User: How can a small helical binder cover a site where aromatic and aliphatic side chains sit among polar groups? The target is a bacterial TIGR00725 family protein, and the minibinder has 92 residues.

Target: MHNKIYIGVIGANHCSKQVAKLAYEVGQEIAKTGAILVCGGLGGVMEAACQGAKEQGGTTIGIIPGVKKEEANPYVDFPIVTGLGYARNILVVKNSQAVIALPGKYGTLSEIAFCLNFKIPLISLSNWKIKGMLKAKTPVAAVKLALKKIK

Starting binder: DEIRAAREAIRAMLASLRAELSMFRSQIASGDPDFDLMRELKKAMRRMMRQIRKAVARLRRLLREAGLAGGESEEEREFEKFDFVEDLIESH

This is the structural model for those sequences.
């Protein structure tokens, strides 16, 4: 049990259909590897990724900013309440052995900053030029790269 | 306890702000800056500073309610080191 791989997914709480499709596919690919998906447990990218993982029989953990498990999107298997609000993002990152970032706006930059600060492998599906990020063009490539960097 | 958790939350947000600032400064120094990224970083840093201000205010209330109020906390002093950030954002 303690040897399970945890892959974090970060992205906006609201996203376009195109970004949601990418997140869904990332979730599918994570589940196919047997890894556990960790996220902030809310909507947008997080919900789409959880949905994709569940379709493939995967396990999803949502680390919730509030104190009620009902705040989690319906595809979270294990909602973990924190009451830490915005600060809960550090728990998503610290409980991930690698993190995959979906295209987004400024709302994901704080999680990106946490990954870089804690030197956790960060794979990005965005076009942003940030030193320390590993880039991937597809969900499959992103998950393969995440696994390679964990090992 | 609740005070310890509040302190840890502020420290985590300060670490994030430091990293966001480092990314922003890297773009300023770049020969080929990504202006869309810089704009998003400005928003991220402003949001983070607002969140830290709220968290510091909450810590002050918790300390006062526990009878431990006695000047600025270490977390508040660390946040003051970022007072220049708004001016930096405005100039770029």
């Amino acid at each position: 049990m303690h040897n399970k791989i945890y892959i974090g997914v970060i992205g906006a709480n609201h996203c376009s259909k195109q970004v949601a499709k990418l997140a869904y596919e990332v979730g599918q690919e994570i589940a196919k590897t047997g890894a556990i998906l960790v996220c902030g447990g809310l909507g947008g990218v997080m919900e789409a990724a959880c949905q994709g993982a569940k379709e493939q029989g995967g396990t999803t953990i949502g680390i919730i900013p509030g104190v009620k498990k009902e705040e989690a999107n319906p595809y979270v298997d294990f909602p973990i309440v924190t009451g830490l609000g915005y600060a809960r993002n550090i728990l998503v990152v610290k409980n991930s052995q690698a993190v995959i970032a979906l295209p987004g706006k400024y709302g994901t930059l704080s999680e990106i900053a946490f990954c870089l600060n804690f030197k956790i492998p960060l794979i990005s599906l965005s076009n942003w030029k940030i030193k320390g990020m590993l880039k991937a063009k597809t969900p499959v490539a992103a998950v393969k790269l995440a696994l390679k960097k964990i090992k | 306890d609740e005070i310890r958790a509040a302190r840890e939350a502020i420290r985590a947000m300060l670490a994030s702000l430091r990293a966001e600032l480092s990314m922003f400064r890297s773009q300023i120094a770049s020969g080929d800056p990504d202006f869309d990224l810089m704009r998003e970083l400005k928003k991220a840093m402003r949001r983070m500073m607002r969140q830290i201000r709220k968290a510091v205010a909450r810590l002050r209330r918790l300390l006062r309610e526990a009878g431990l109020a006695g000047g600025e906390s270490e977390e508040e002093r660390e946040f003051e080191k970022f007072d220049f950030v708004e001016d930096l954002i405005e100039s770029h």

Expert: It has to bury nonpolar surface without crowding it or leaving polar groups unpaired. All structures and binding changes here come from computational prediction, with nothing measured in a lab. Each candidate carries binder mutations and is compared with the parent, the best design so far.

User: What does M to K at position 48 do?

Expert: It is predicted to be harmful, so the parent stays. M48, on the binder's second helix, rests against target Y86, while the lysine candidate cannot be placed reliably. A charge may suit that aromatic surface less well than methionine does.

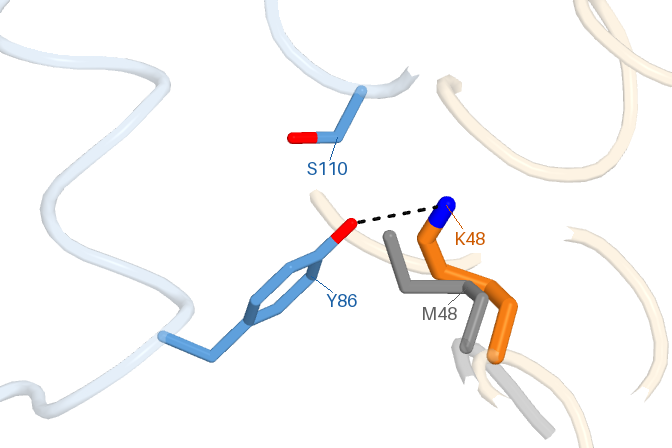
M to K at position 48 near target Y86 and S110, with the old side chain gray, the new one orange and target residues blue. Here and below, any dashes link polar atoms that lie close in one sampled model; the description keeps to bonds found in a majority of the models.

User: What about A to L at position 19 with Q to V at position 51?

Expert: The pair is predicted to be neutral and is not kept. On the first helix, L19 adds target L116 to alanine's contact with A113, while V51, on the second, still meets target Y86. Binder M23, L37 and A44 lose contacts, perhaps offsetting the gain.

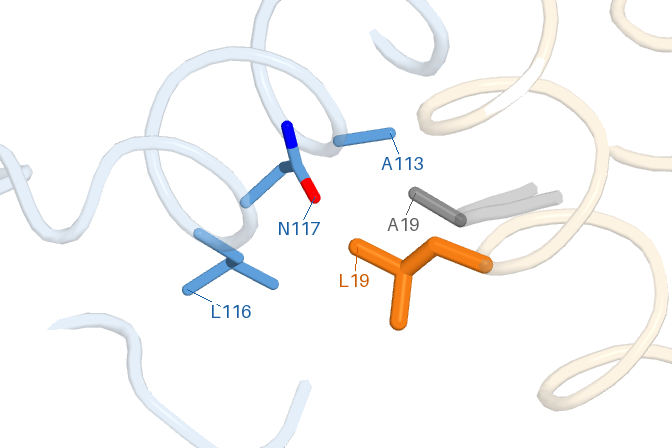
A to L at position 19, with target A113, L116 and N117.

User: And A to G at position 15 with A to V at position 19?

Expert: This candidate ranks far higher and becomes the parent. V19 reaches beyond target A113 to L116 and N117, and G15 grazes N117 where alanine had no steady partner. Binder M13 gains target Y86 and F114, and binder S16 gains A113. The first helix seems to settle more snugly, though neither mutation can be credited alone.

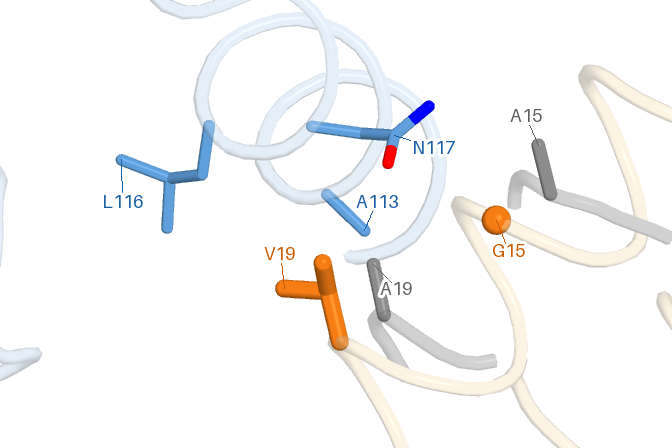
A to V at position 19 and A to G at position 15, with target A113, L116 and N117.

User: How do A to Q at position 44 and R to K at position 47 fare?

Expert: They are predicted to be strongly deleterious and are dropped. Residue 44 shifts from target Y106 to L109, and residue 47 keeps target Y86 but loses Y106. Binder E20's hydrogen bond to target S110 also disappears. The larger glutamine may push the surfaces apart.

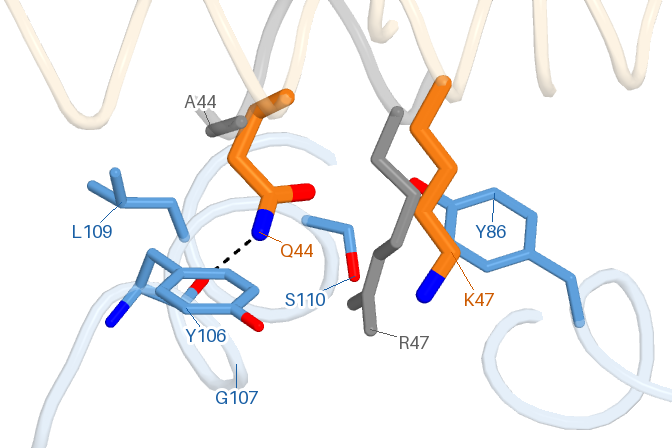
A to Q at position 44 and R to K at position 47, with target Y86, Y106, L109 and S110.

User: What of E to K at position 40 with L to R at position 41?

Expert: The candidate ranks far lower, with no dependable binding arrangement. In the parent, which stays, E40 touches target K105, Y106 and W128 and hydrogen-bonds to the Y106 backbone, while L41 meets target L109. Added positive charge plausibly suits neither that lysine nor that leucine.

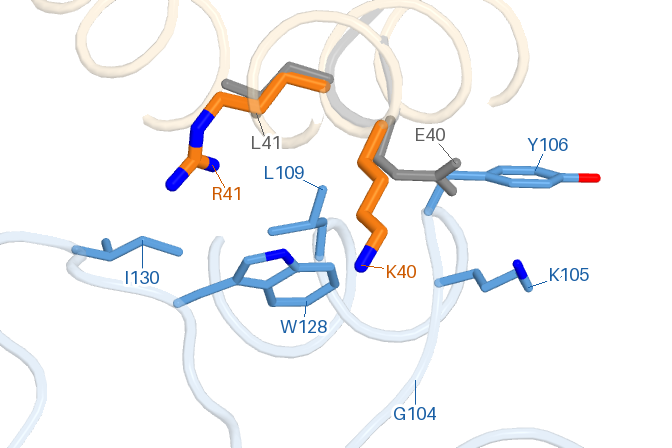
E to K at position 40 and L to R at position 41, overlaid on the parent's pose near target K105, Y106, L109 and W128.

User: And Q to E at both positions 27 and 51?

Expert: Together they are predicted to be beneficial, and both carry forward. Residue 27, previously without a steady partner, brushes target K129, and residue 51 stays against target Y86. Attraction to the lysine may help, but the contacts explain little, since binder M13 loses target Y86 and binder E40 loses W128.

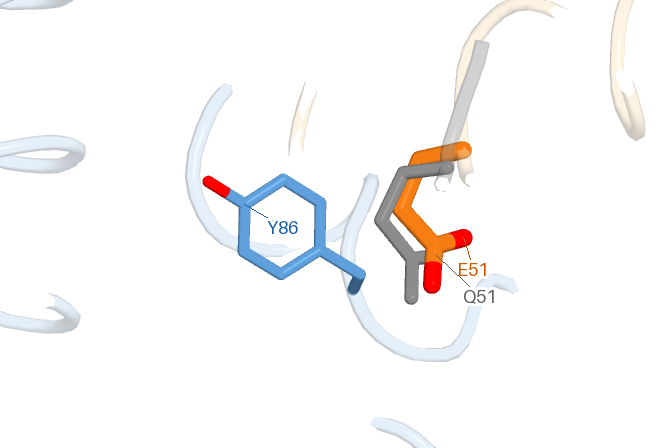
Q to E at position 51, with target Y86.

User: What happens with L to E at position 37 and K to S at position 43?

Expert: This is predicted to be very harmful, so the parent stands. Its second helix sets L37 against target L109, W128 and I130, and K43 against Y106, whereas the candidate's placement is uncertain. Burying a carboxylate in that oily patch is a likely cost.

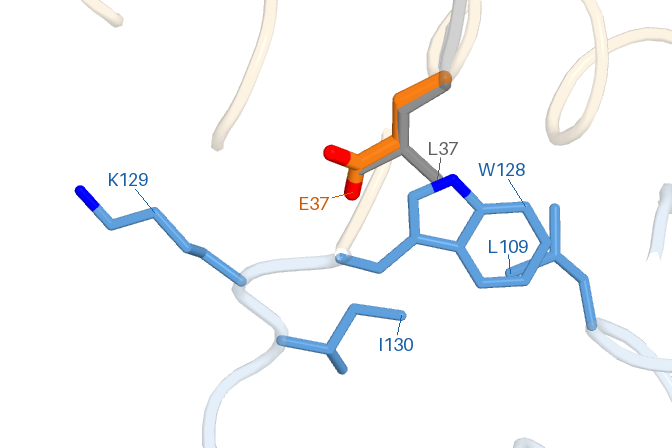
L to E at position 37, overlaid on the parent's pose near target L109, W128 and I130.

User: How about S to A at position 16 with M to K at position 48?

Expert: The combination ranks level with the parent and is not adopted. A16 keeps serine's contacts with target A113 and F114. K48 loses methionine's contact with F114 but still touches target Y86 and now hydrogen-bonds to it, so gains and losses may cancel.

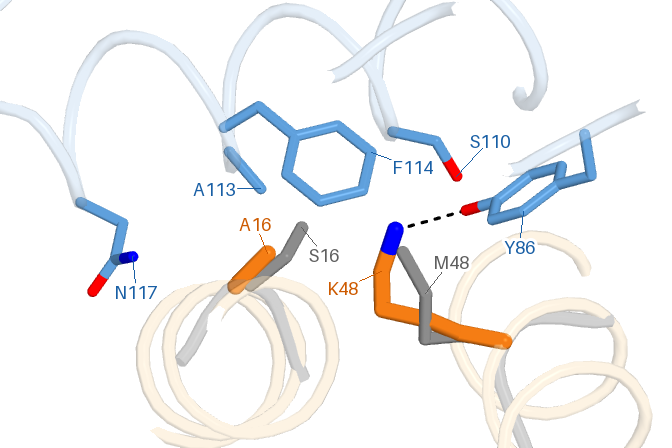
S to A at position 16 and M to K at position 48, with target Y86, A113 and F114.

User: And L to F at position 37?

Expert: It is predicted to be harmless, though leucine stays. Both side chains contact target L109, W128 and I130, suggesting that this patch accepts either an aliphatic or an aromatic partner.

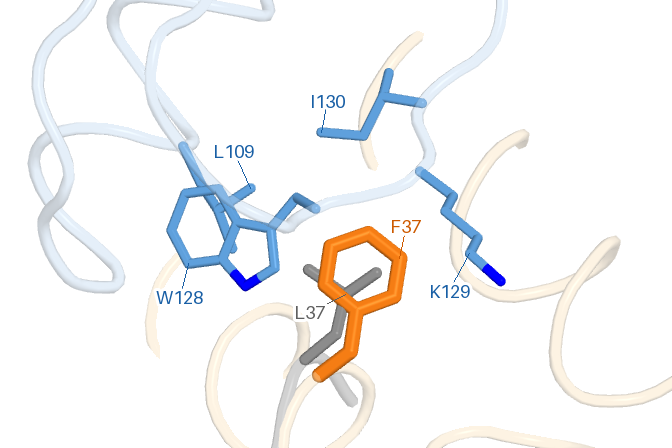
L to F at position 37, with target L109, W128 and I130.

User: What does S to A at position 16 do alone?

Expert: It is predicted to be helpful and joins the parent. Residue 16 still meets target A113 and F114, and binder M13 regains target Y86. Alanine probably fits the same space without burying a hydroxyl. This also suggests that K48 masked the benefit earlier.

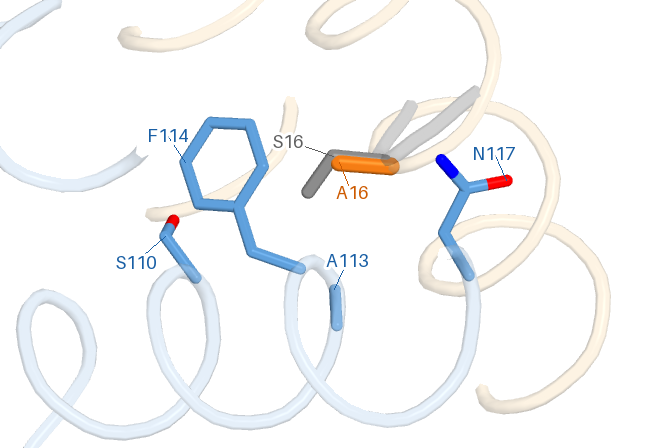
S to A at position 16, with target A113 and F114.

User: And K to S at position 43 alone?

Expert: The mutation is predicted to be neutral, and lysine is retained. Serine touches target Y106 as lysine does. That points to E37 as the likelier problem in the earlier pair.

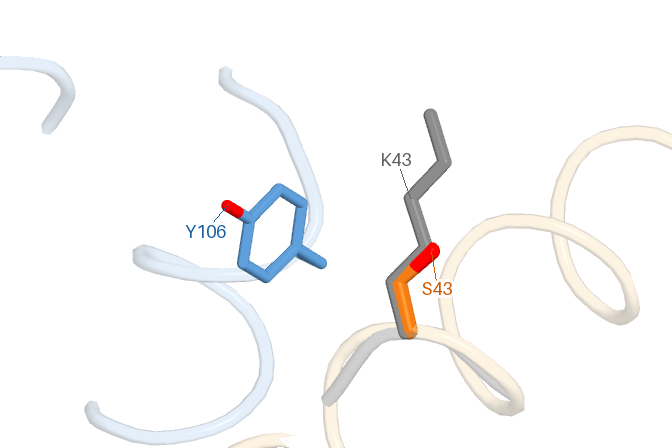
K to S at position 43, with target Y106.

User: What about A to I at position 9 with M to V at position 23?

Expert: They rank about even with the parent, which remains. On the first helix, I9 turns a glancing contact with target I90 into packing against A87 and I90, while V23 keeps target I130 but gives up A113. These changes may balance.

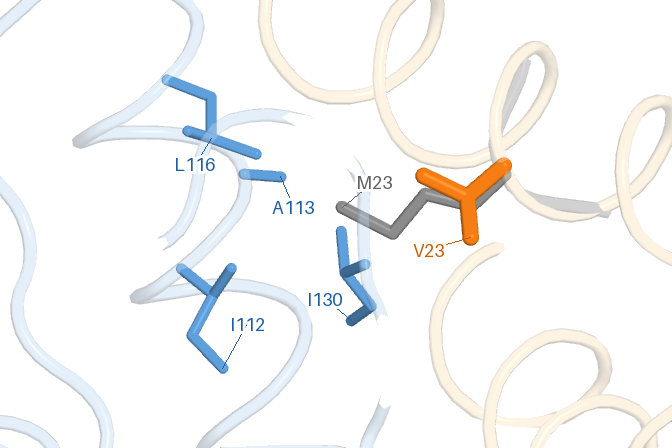
M to V at position 23, with target A113 and I130.

User: How do E to I at position 40 and A to L at position 44 compare?

Expert: They rank much lower and are discarded. I40 touches target Y106 but loses K105 and the backbone hydrogen bond. L44, like glutamine before it, moves from target Y106 to L109. Binder D34 gains a hydrogen bond to Y106, but binder M23 loses A113 and I130, suggesting a shifted fit.

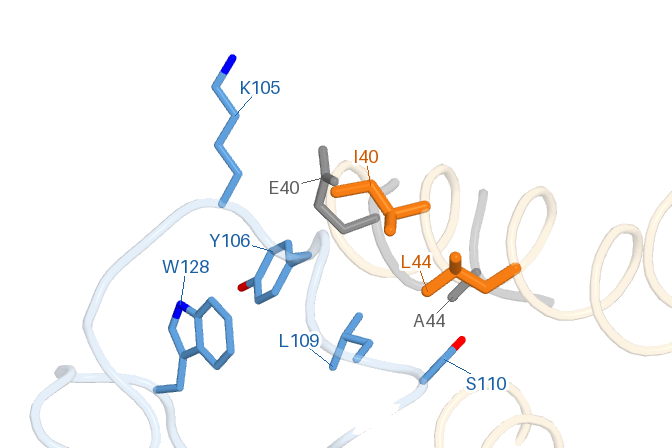
E to I at position 40 and A to L at position 44, with target K105, Y106 and L109.

User: And A to L at position 16?

Expert: Leucine is predicted to be highly deleterious, so alanine stays. A16 nestles against target A113 and F114, but with L16 no convincing complex emerges. The space is probably too tight for a large side chain, even a nonpolar one.

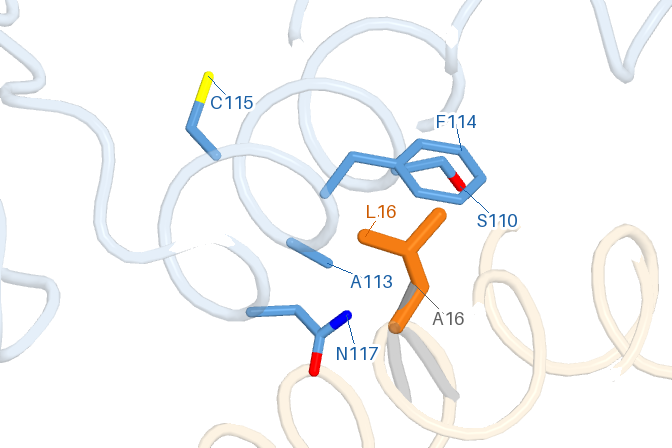
A to L at position 16, overlaid on the parent's pose near target A113 and F114.

User: What comes of E to Y at position 20 with M to Y at position 48?

Expert: The candidate ranks far lower and is set aside. Its pose is unreliable, whereas the parent's E20 hydrogen-bonds to target S110 and its M48 lies against target Y86 and F114. Bulky rings may crowd the interface or remove a useful polar anchor.

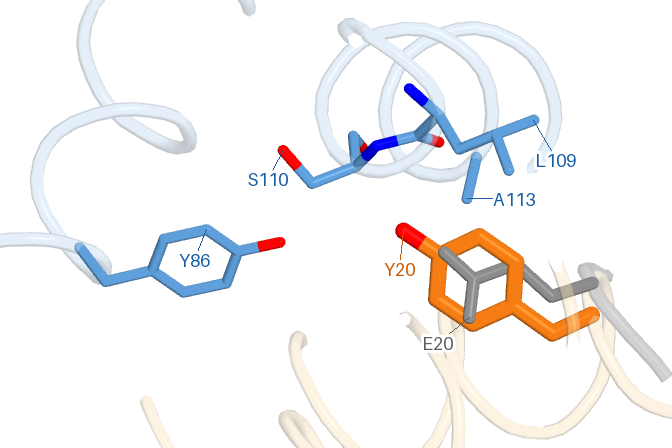
E to Y at position 20, with target Y86, L109, S110 and A113.

User: And E to M at position 40 with L to R at position 41?

Expert: These are predicted to be very harmful, leaving the parent in place. M40 touches target K105, Y106 and W128 but lacks glutamate's backbone hydrogen bond. R41 keeps leucine's contact with target L109 while bringing a charge beside it. Either mutation could be responsible.

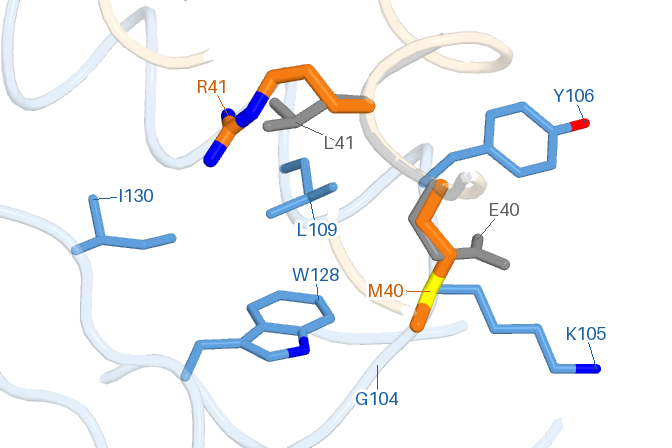
E to M at position 40 and L to R at position 41, with target K105, Y106, L109 and W128.

User: What about M to T at position 13 with M to L at position 48?

Expert: This ranks much lower, so both methionines stay. Each spans target Y86 and F114, whereas T13 reaches only F114 and L48 only Y86. Methionine's length and flexibility may be what bridges the rings.

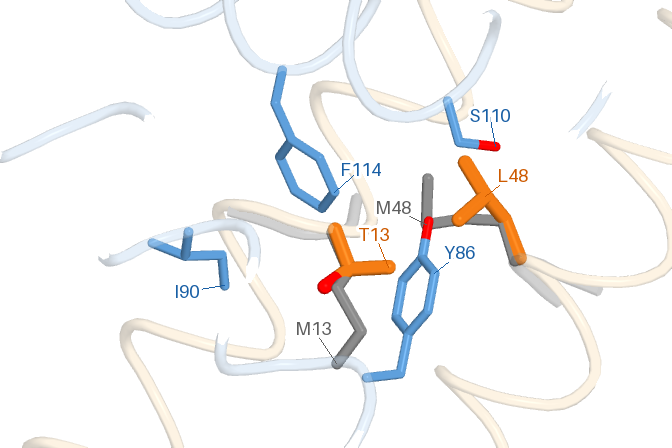
M to L at position 48 and M to T at position 13, with target Y86 and F114.

User: And D to E at position 36 with K to S at position 43?

Expert: The pair is predicted to be harmless but is not carried forward. Neither acid at position 36 steadily engages the target, and S43 preserves the contact with target Y106.

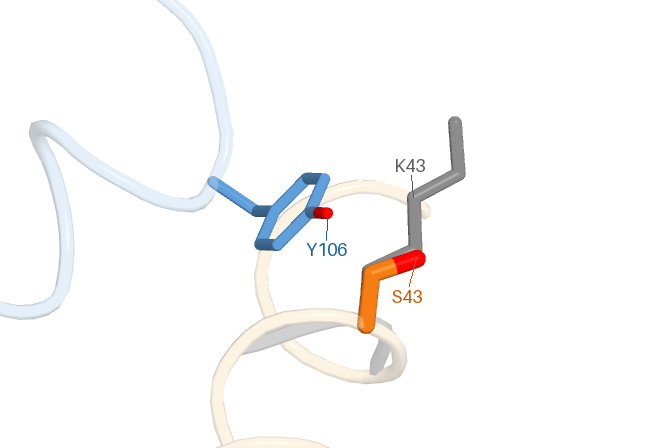
K to S at position 43, with target Y106.

User: Which design ranks highest overall?

Expert: It is the parent carrying G15, A16, V19, E27 and E51, which ranks far higher than the start and has a confidently predicted interface.

Final binder: DEIRAAREAIRAMLGALRVELSMFRSEIASGDPDFDLMRELKKAMRRMMREIRKAVARLRRLLREAGLAGGESEEEREFEKFDFVEDLIESH

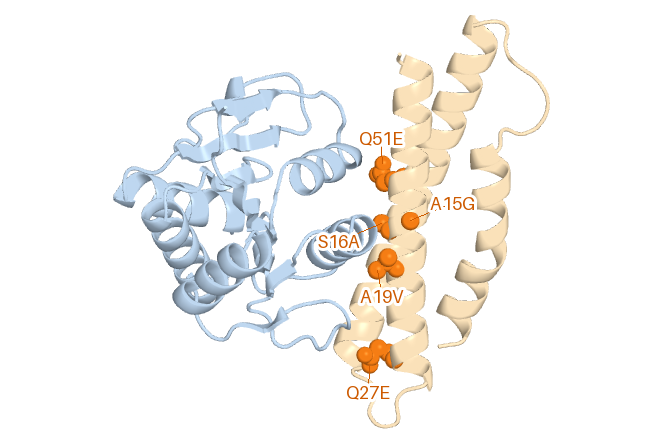
The final complex, with the target pale blue, the binder pale orange and side chains that differ from the start as orange spheres.

User: What does this target want from a binder?

Expert: The predictions favor nonpolar side chains sized to their spaces: alanine at position 16 against target A113 and F114, leucine or phenylalanine at 37 against target L109, W128 and I130, and, judging from paired mutations, V19 alongside G15 and flexible methionines at 13 and 48 across target Y86 and F114.

Paired mutations also support keeping the binder's small A44, nonpolar L41 and long R47, along with E20 and E40 for hydrogen bonds to target S110 and the Y106 backbone. Binder E27 and E51 are favored together, while positions 36 and 43 tolerate the changes tried. The predictions argue against bulk at 16 and, less directly, against bulk at 44, charge at 37, 41 or 48, and losing either hydrogen-bonding glutamate.